# Mutations in a minibinder against a Myxococcota carrier domain-containing protein

The target was a carrier domain-containing protein from Myxococcota.

Target sequence: MTSASFGDAMTTYDETLQVTTEILKKHVDGDRTIRPNDHIQNDLGLDSLGVMELVADIEDRFHVTIPNDVLTDISTVEDVAKALVKLKAADQSASA

Starting binder sequence: SPPDVDDFREAFERIKKMGDEEKRKRLARRLIEFIEDALGSPDISPDDKEELEKIRKLFEELIN

Modelled complex:
Amino acid sequence: MTSASFGDAMTTYDETLQVTTEILKKHVDGDRTIRPNDHIQNDLGLDSLGVMELVADIEDRFHVTIPNDVLTDISTVEDVAKALVKLKAADQSASA
Amino acid sequence: SPPDVDDFREAFERIKKMGDEEKRKRLARRLIEFIEDALGSPDISPDDKEELEKIRKLFEELIN
Repeated sequence: MTSASFGDAMTTYDETLQVTTEILKKHVDGDRTIRPNDHIQNDLGLDSLGVMELVADIEDRFHVTIPNDVLTDISTVEDVAKALVKLKAADQSASA
Repeated sequence: SPPDVDDFREAFERIKKMGDEEKRKRLARRLIEFIEDALGSPDISPDDKEELEKIRKLFEELIN
């Protein structure tokens, strides 16, 4: 009955990943394909400040705040999406 | 690798040139938080502490 709605969680993740990827395109040169397992710094070429700028745009788009301890654990594109899903779930609990 | 004093200086120079005032202030606040974390480290050298305190003030001026 049920505490778990796996379909909803996967759909939310997929949507978050898609939007994150679209935002990231503004920070990466050209129209290259961005994959979930791409490393934001090593594969996509952002430096540490570039990651913070990316994160600021993501925070604006999703209306969340990414804590520094979460930010420092972000390496890949999908890490951002995973962090956002967790933060959106926590924010909904606090607001309700 | 963790950011050092020179990384914070470079970040300041890039952020102060940003035209988007709200993004500039938000990044400055985040960098202040990273500086405060570094200042709280028991391993921080006295020279790094002095320099980070100076850089923190520079970021604070971007917010005000």

All structures and binding effects described here were computational predictions, not experimental measurements.

## Round 1: R30F

The R30F mutation was predicted to severely compromise affinity for the target. In the starting design, which served as the reference, Arg30 on binder helix 2 lay against target Met52 and Leu71, formed a salt bridge with Glu59, and hydrogen-bonded to Asn68 and the Ile66 backbone. The variant could not be placed reliably on the target, probably because a phenyl ring offers none of these polar interactions.

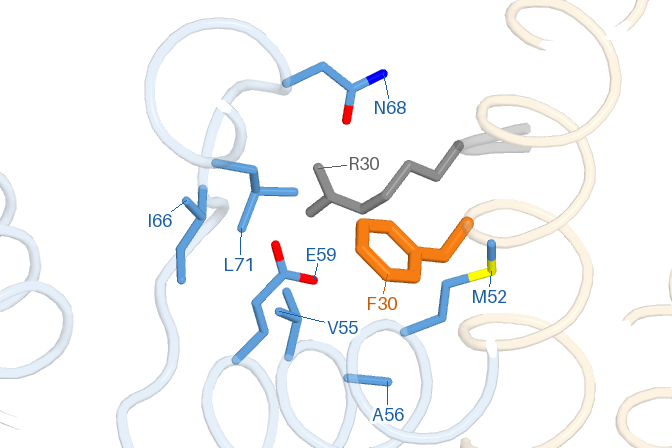
R30F near target Met52, Glu59, Ile66, Asn68 and Leu71, with the old side chain in gray, the new one in orange and target residues in blue. Only one of the repeated predictions is pictured each time, with dashes for its possible hydrogen bonds; the description keeps to bonds found in a majority of the models.

## Round 2: R26Q

The R26Q variant was expected to bind far less avidly than the reference. Arg26, also on helix 2, had touched target Ala56, hydrogen-bonded to its backbone and paired with Glu59 and Asp60. Glutamine is shorter and neutral, which may explain why no dependable binding mode emerged against this acidic patch.

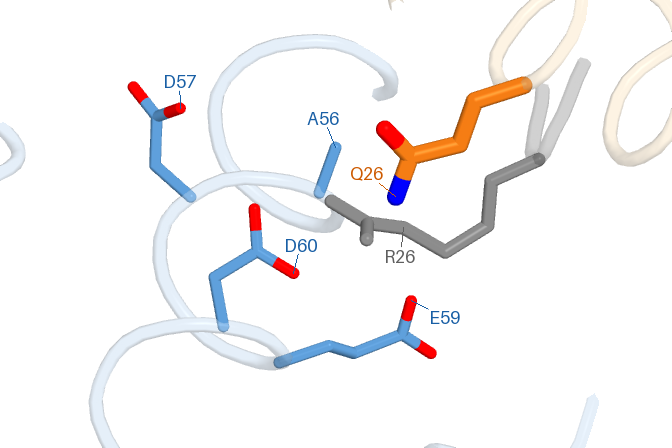
R26Q beside target Ala56, Glu59 and Asp60.

## Round 3: R26Y

Owing to R26Y, the modelled complex weakened. Tyrosine kept contact with target Ala56 and hydrogen-bonded to Glu59, but could not form salt bridges. Binder Asp7 and Phe34 gained contacts with target Ser48 and Leu71, respectively, while Arg30 lost Leu71 and its hydrogen bond to Asn68. The phenol appeared to be only a partial substitute for arginine.

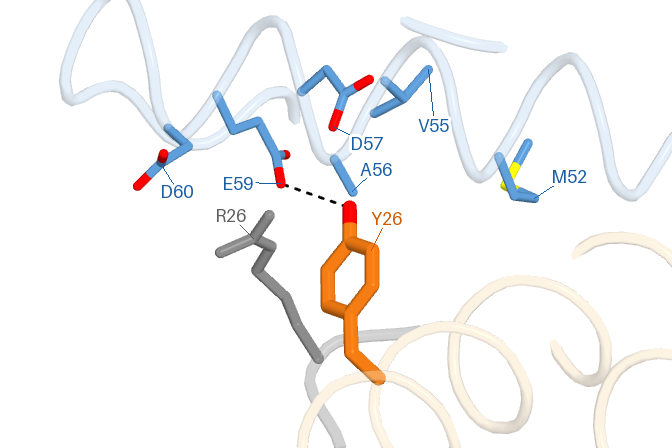
R26Y beside target Ala56, Glu59 and Asp60.

## Round 4: L27A

With L27A, the binder was predicted to bind much less avidly. Leu27 on helix 2 had rested against target Met52 and Glu53, whereas the alanine variant had no reliable placement. A methyl group was probably too small to fill that space.

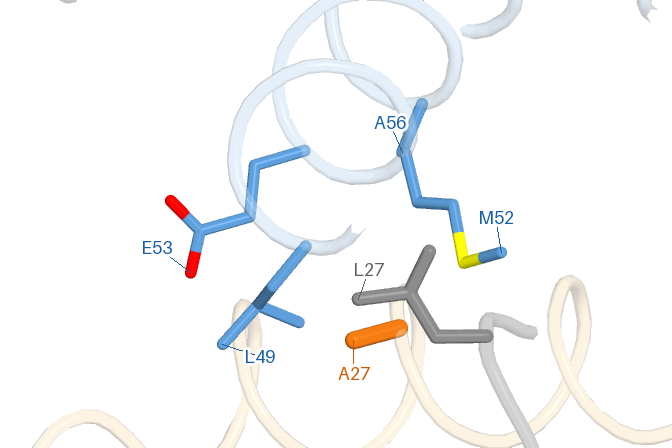
L27A near target Met52 and Glu53.

## Round 5: F34N

When F34N was introduced, computed binding weakened sharply. Phe34 on helix 2 had covered target Met52, Asn68 and Thr72, but asparagine reached only Met52. Binder Arg26 and Arg30 also lost their packing against target Ala56 and Met52, respectively, suggesting that the ring helped seat the whole helix.

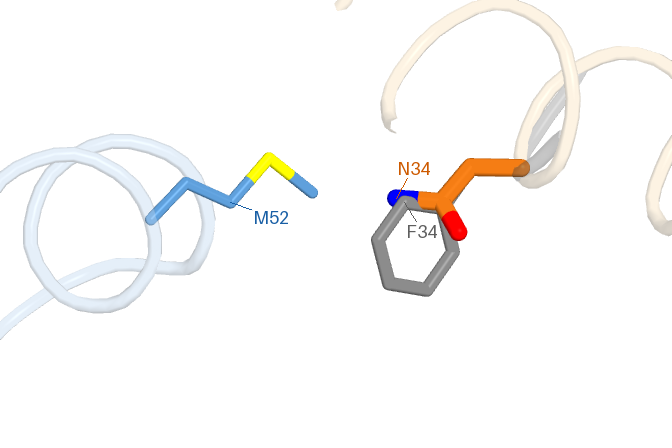
F34N near target Met52, with the old binder superimposed on the new pose.

## Round 6: F34L

The F34L mutation greatly reduced predicted affinity. Leucine preserved hydrophobic character, yet the position of the binder on the target became uncertain. The surface formed by target Met52, Asn68 and Thr72 seemed to suit a broad, flat ring better than a branched chain.

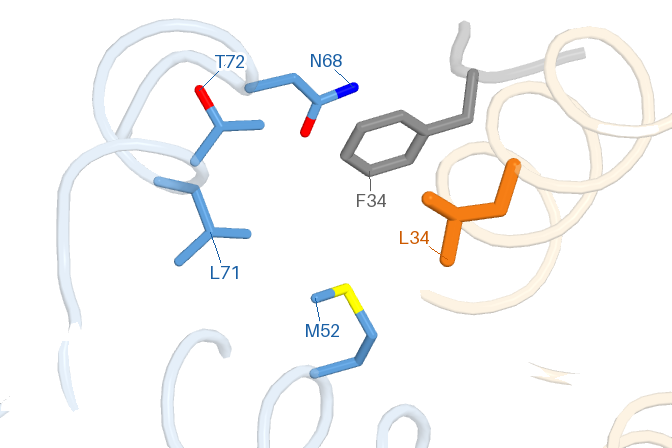
F34L near target Met52, Asn68 and Thr72.

## Round 7: R14A

The R14A variant was predicted to bind less avidly than the reference. Arg14 on binder helix 1 had formed a salt bridge with target Asp47 and leaned against Leu49. Alanine gave up the bridge and only grazed Leu49, and binder Arg30 lost contact with target Met52. Thinner coverage of the hydrophobic surface may have contributed.

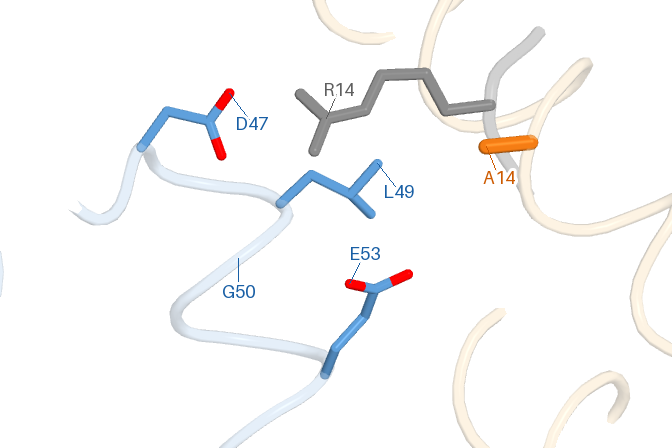
R14A beside target Asp47 and Leu49.

## Round 8: R14M

Owing to R14M, the predicted complex weakened greatly. Methionine retained target Leu49 but could not pair with Asp47. Binder Ile15 lost target Leu49 and binder Phe34 lost Thr72, although binder Leu27 gained Ala56. These shifts suggested a reseated interface, but did not clearly explain why methionine fared worse than alanine.

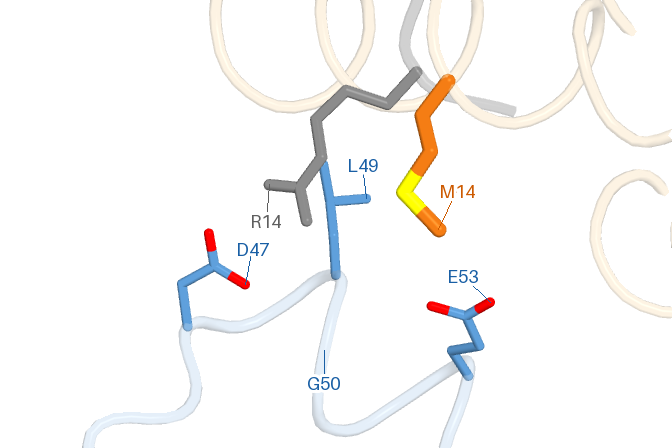
R14M beside target Asp47 and Leu49.

## Round 9: F34P

With F34P, the binder was expected to bind far less avidly. No trustworthy arrangement of the complex was found. Proline removed the ring that had covered target Met52, Asn68 and Thr72 and, lacking a backbone amide hydrogen, may also have distorted binder helix 2.

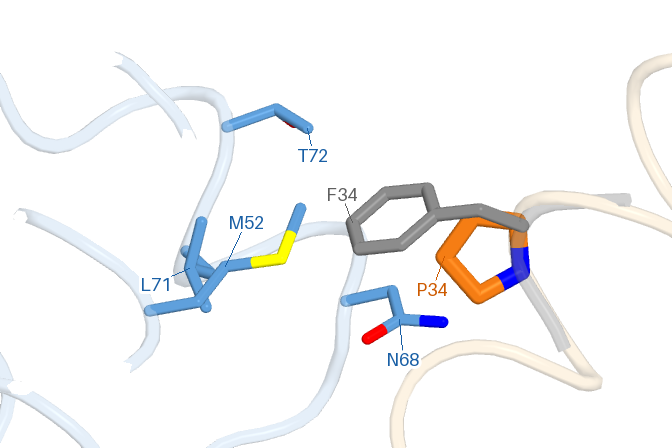
F34P near target Met52, Asn68 and Thr72, with the variant superimposed on the earlier design's pose.

## Round 10: A11I

When A11I was introduced, predicted binding improved. Both alanine and isoleucine at this helix 1 position touched target Leu49, so the contact partner was unchanged. The larger side chain presumably buried more of the leucine's hydrophobic surface. This variant became the reference.

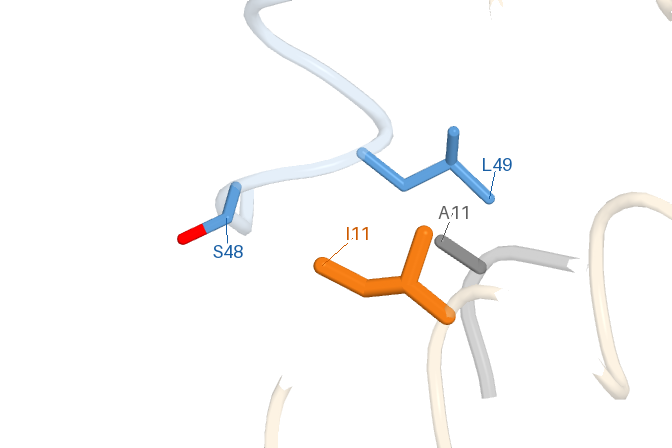
A11I beside target Ser48 and Leu49.

## Round 11: F34V

The F34V mutation compromised computed affinity. Valine made only marginal contact with target Met52 and Asn68, and none with Thr72. It was apparently too short to span the surface that phenylalanine had covered.

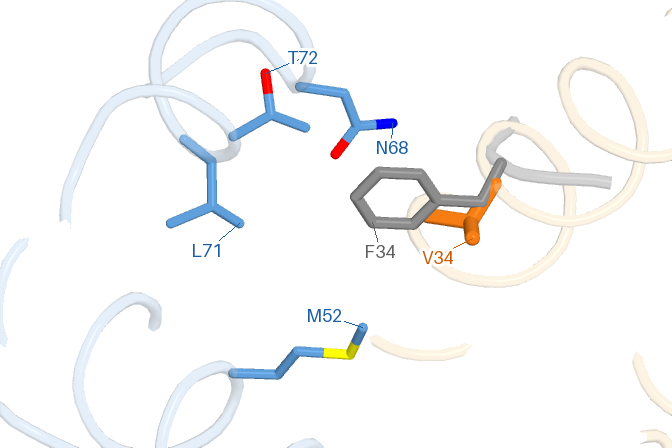
F34V near target Met52, Asn68 and Thr72.

## Round 12: K23R

The K23R variant was predicted to bind more avidly than the reference. Lys23 on helix 2 had paired with target Asp57. Arginine kept that salt bridge, added one to Asp60 and lay against Ala56, while binder Leu27 lost contact with target Glu53. The broader guanidinium group plausibly fitted this stretch of the target helix better. The new reference carried A11I and K23R.

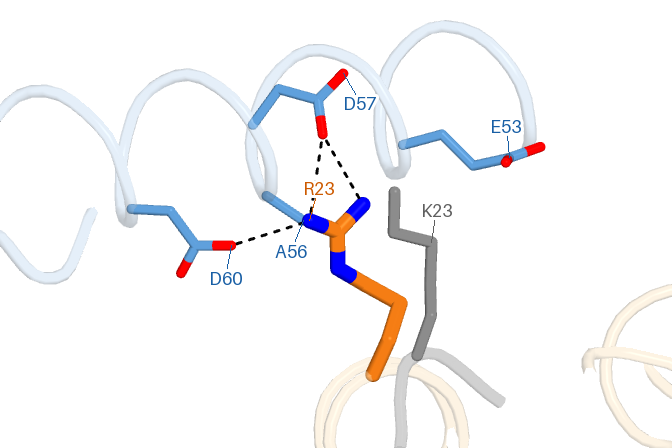
K23R beside target Ala56, Asp57 and Asp60.

## Round 13: F34L

Owing to F34L, now tested alongside A11I and K23R, the modelled complex weakened. The loss was less severe than in round 6, and leucine settled against target Met52 and Asn68. It still missed Thr72, consistent with a preference for the larger ring.

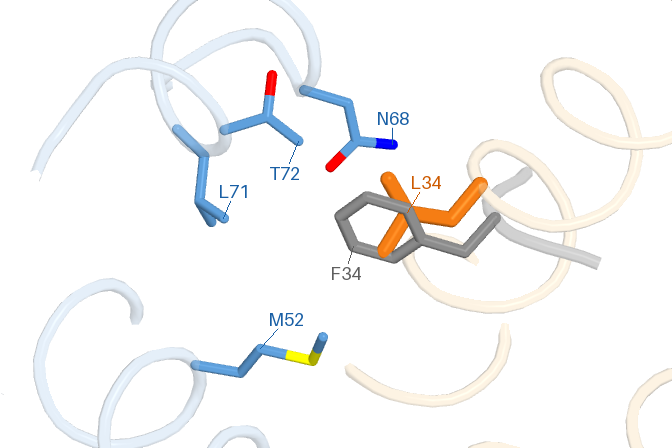
F34L near target Met52, Asn68 and Thr72.

## Round 14: D43E

With D43E, the binder was expected to bind about as before. Neither aspartate nor glutamate at this binder loop position made persistent contact with the target, and the charge was conserved. The mutation was not retained.

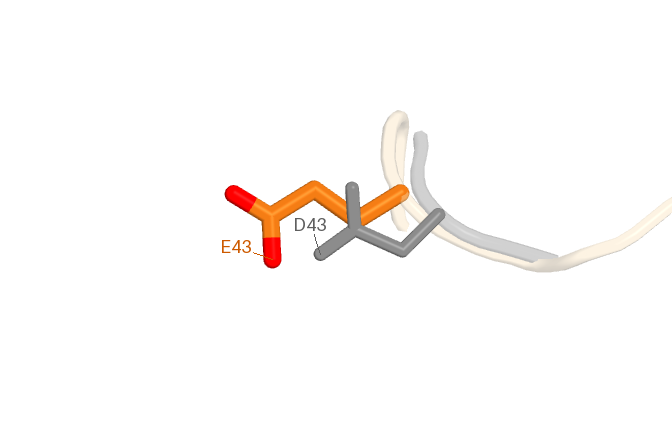
D43E, with no target residue close enough to be drawn.

## Round 15: R23H

When R23H was introduced, predicted binding stayed about the same. Histidine gave up arginine's contacts with target Ala56, Asp57 and Asp60 and instead hydrogen-bonded to Glu53. Binder Met18 and Phe34 gained target Leu49 and Leu71, respectively, which may have offset the losses. Salt bridges at this position therefore seemed replaceable, although the reference kept Arg23.

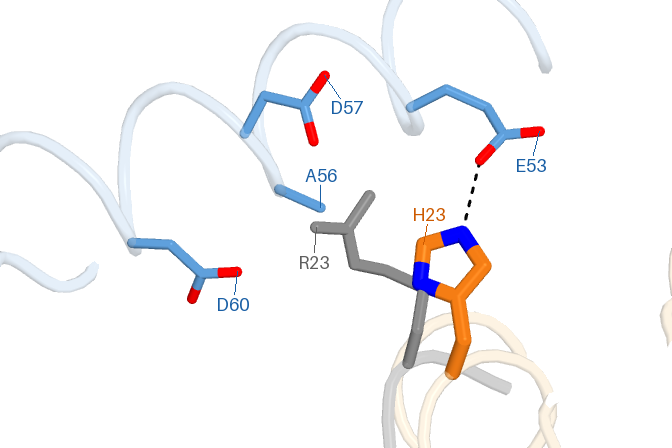
R23H beside target Glu53, Ala56, Asp57 and Asp60.

## Round 16: R14A

The R14A mutation, repeated on the reference carrying A11I and K23R, spared predicted affinity. The salt bridge to target Asp47 was again lost, but this time alanine sat against Leu49, and binder Asp7 and Ile11 engaged target Ser48. Binder Ile15 and Arg26 lost their packing against target Leu49 and Ala56, respectively. The contrast with round 7 suggested that the value of Arg14 depended on the rest of the binder, though the two background mutations were not tested separately with it. Arg14 was kept.

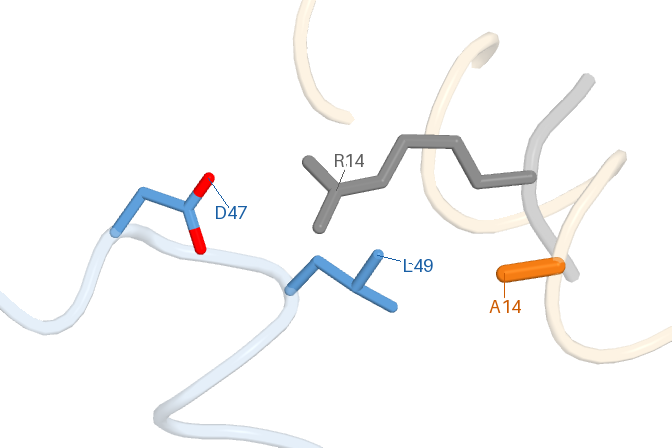
R14A beside target Asp47 and Leu49.

## Round 17: R26P

The R26P variant was expected to bind less avidly than the reference. Proline made no lasting target contact where arginine had engaged Ala56 and the adjacent acidic patch, and it may have strained helix 2. Binder Leu27 and Phe34 gained target Glu53 and Leu71, respectively, but this evidently did not compensate.

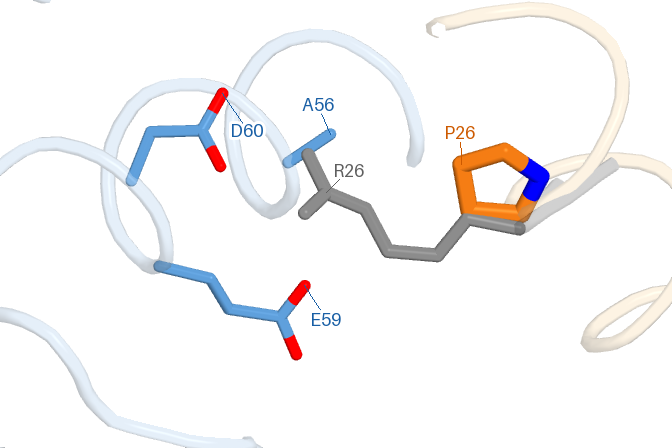
R26P near target Ala56, Glu59 and Asp60.

## Round 18: D7E

Owing to D7E, the computed complex strengthened. Asp7 on binder helix 1 had no steady partner in the reference, whereas glutamate hydrogen-bonded to target Ser48. Aspartate had reached this serine only in certain variants, so the extra methylene probably made the bond easier to form. D7E joined A11I and K23R in the reference.

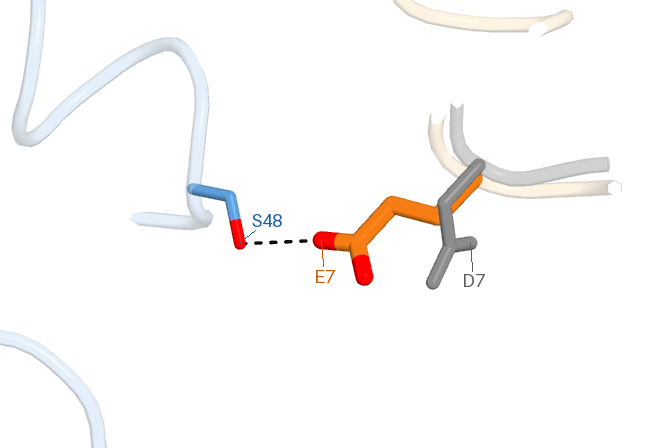
D7E beside target Ser48.

## Round 19: P2M

With P2M, the binder was predicted to bind much as before. This position lay in the binder's N-terminal loop, where neither proline nor methionine consistently touched the target. The mutation was not carried forward.

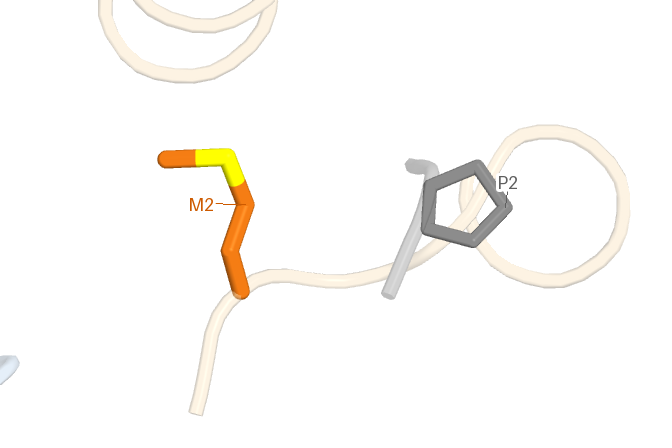
P2M, with the old binder superimposed on the new pose and no target residue close enough to be drawn.

## The resulting design

The best design combined D7E, A11I and K23R. It was predicted to bind far better than the starting design, and its interface was modelled with confidence.

Final binder sequence: SPPDVDEFREIFERIKKMGDEERRKRLARRLIEFIEDALGSPDISPDDKEELEKIRKLFEELIN

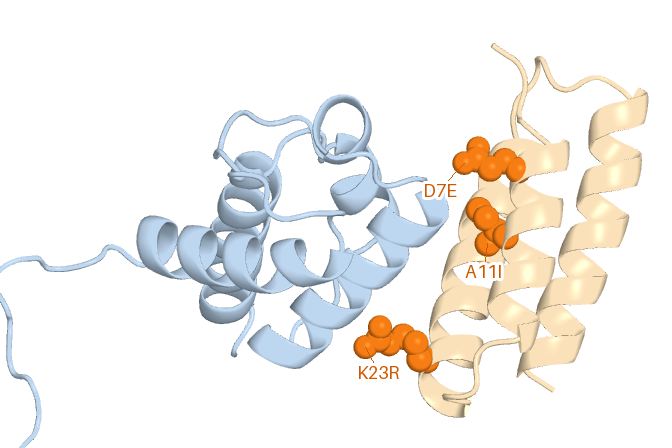
The whole final complex, with the target in pale blue, the binder in pale orange and the side chains that differ from the start as orange spheres.

## What the predictions favored

The predictions favored hydrophobic cover over target Leu49 and Met52. On binder helix 1, Ile11 and Ile15 met Leu49, and isoleucine was preferred to alanine at position 11. On helix 2, Leu27, Leu31 and Phe34 met Met52. Position 27 needed more bulk than alanine, and position 34 favored an aromatic ring extending to target Asn68 and Thr72 over every alternative tested.

Along the target's acidic surface, the predictions favored arginine at binder positions 26 and 30, where it combined salt bridges with packing and hydrogen bonds to the target backbone. In the final design, Arg26 paired with target Asp60 and Arg30 with Glu59. Position 23 was more flexible, with arginine preferred to lysine and histidine about equal to arginine. Arg14 paired with target Asp47 and remained the safer choice, although alanine was tolerated in one background. Glutamate at binder position 7 supplied the reach to hydrogen-bond with target Ser48.

The changes to avoid were neutral residues at binder positions 26 and 30, smaller side chains at 27 and 34, methionine at 14, and proline within the binding face of helix 2. The loop mutations at binder positions 2 and 43, away from the interface, offered no predicted gain.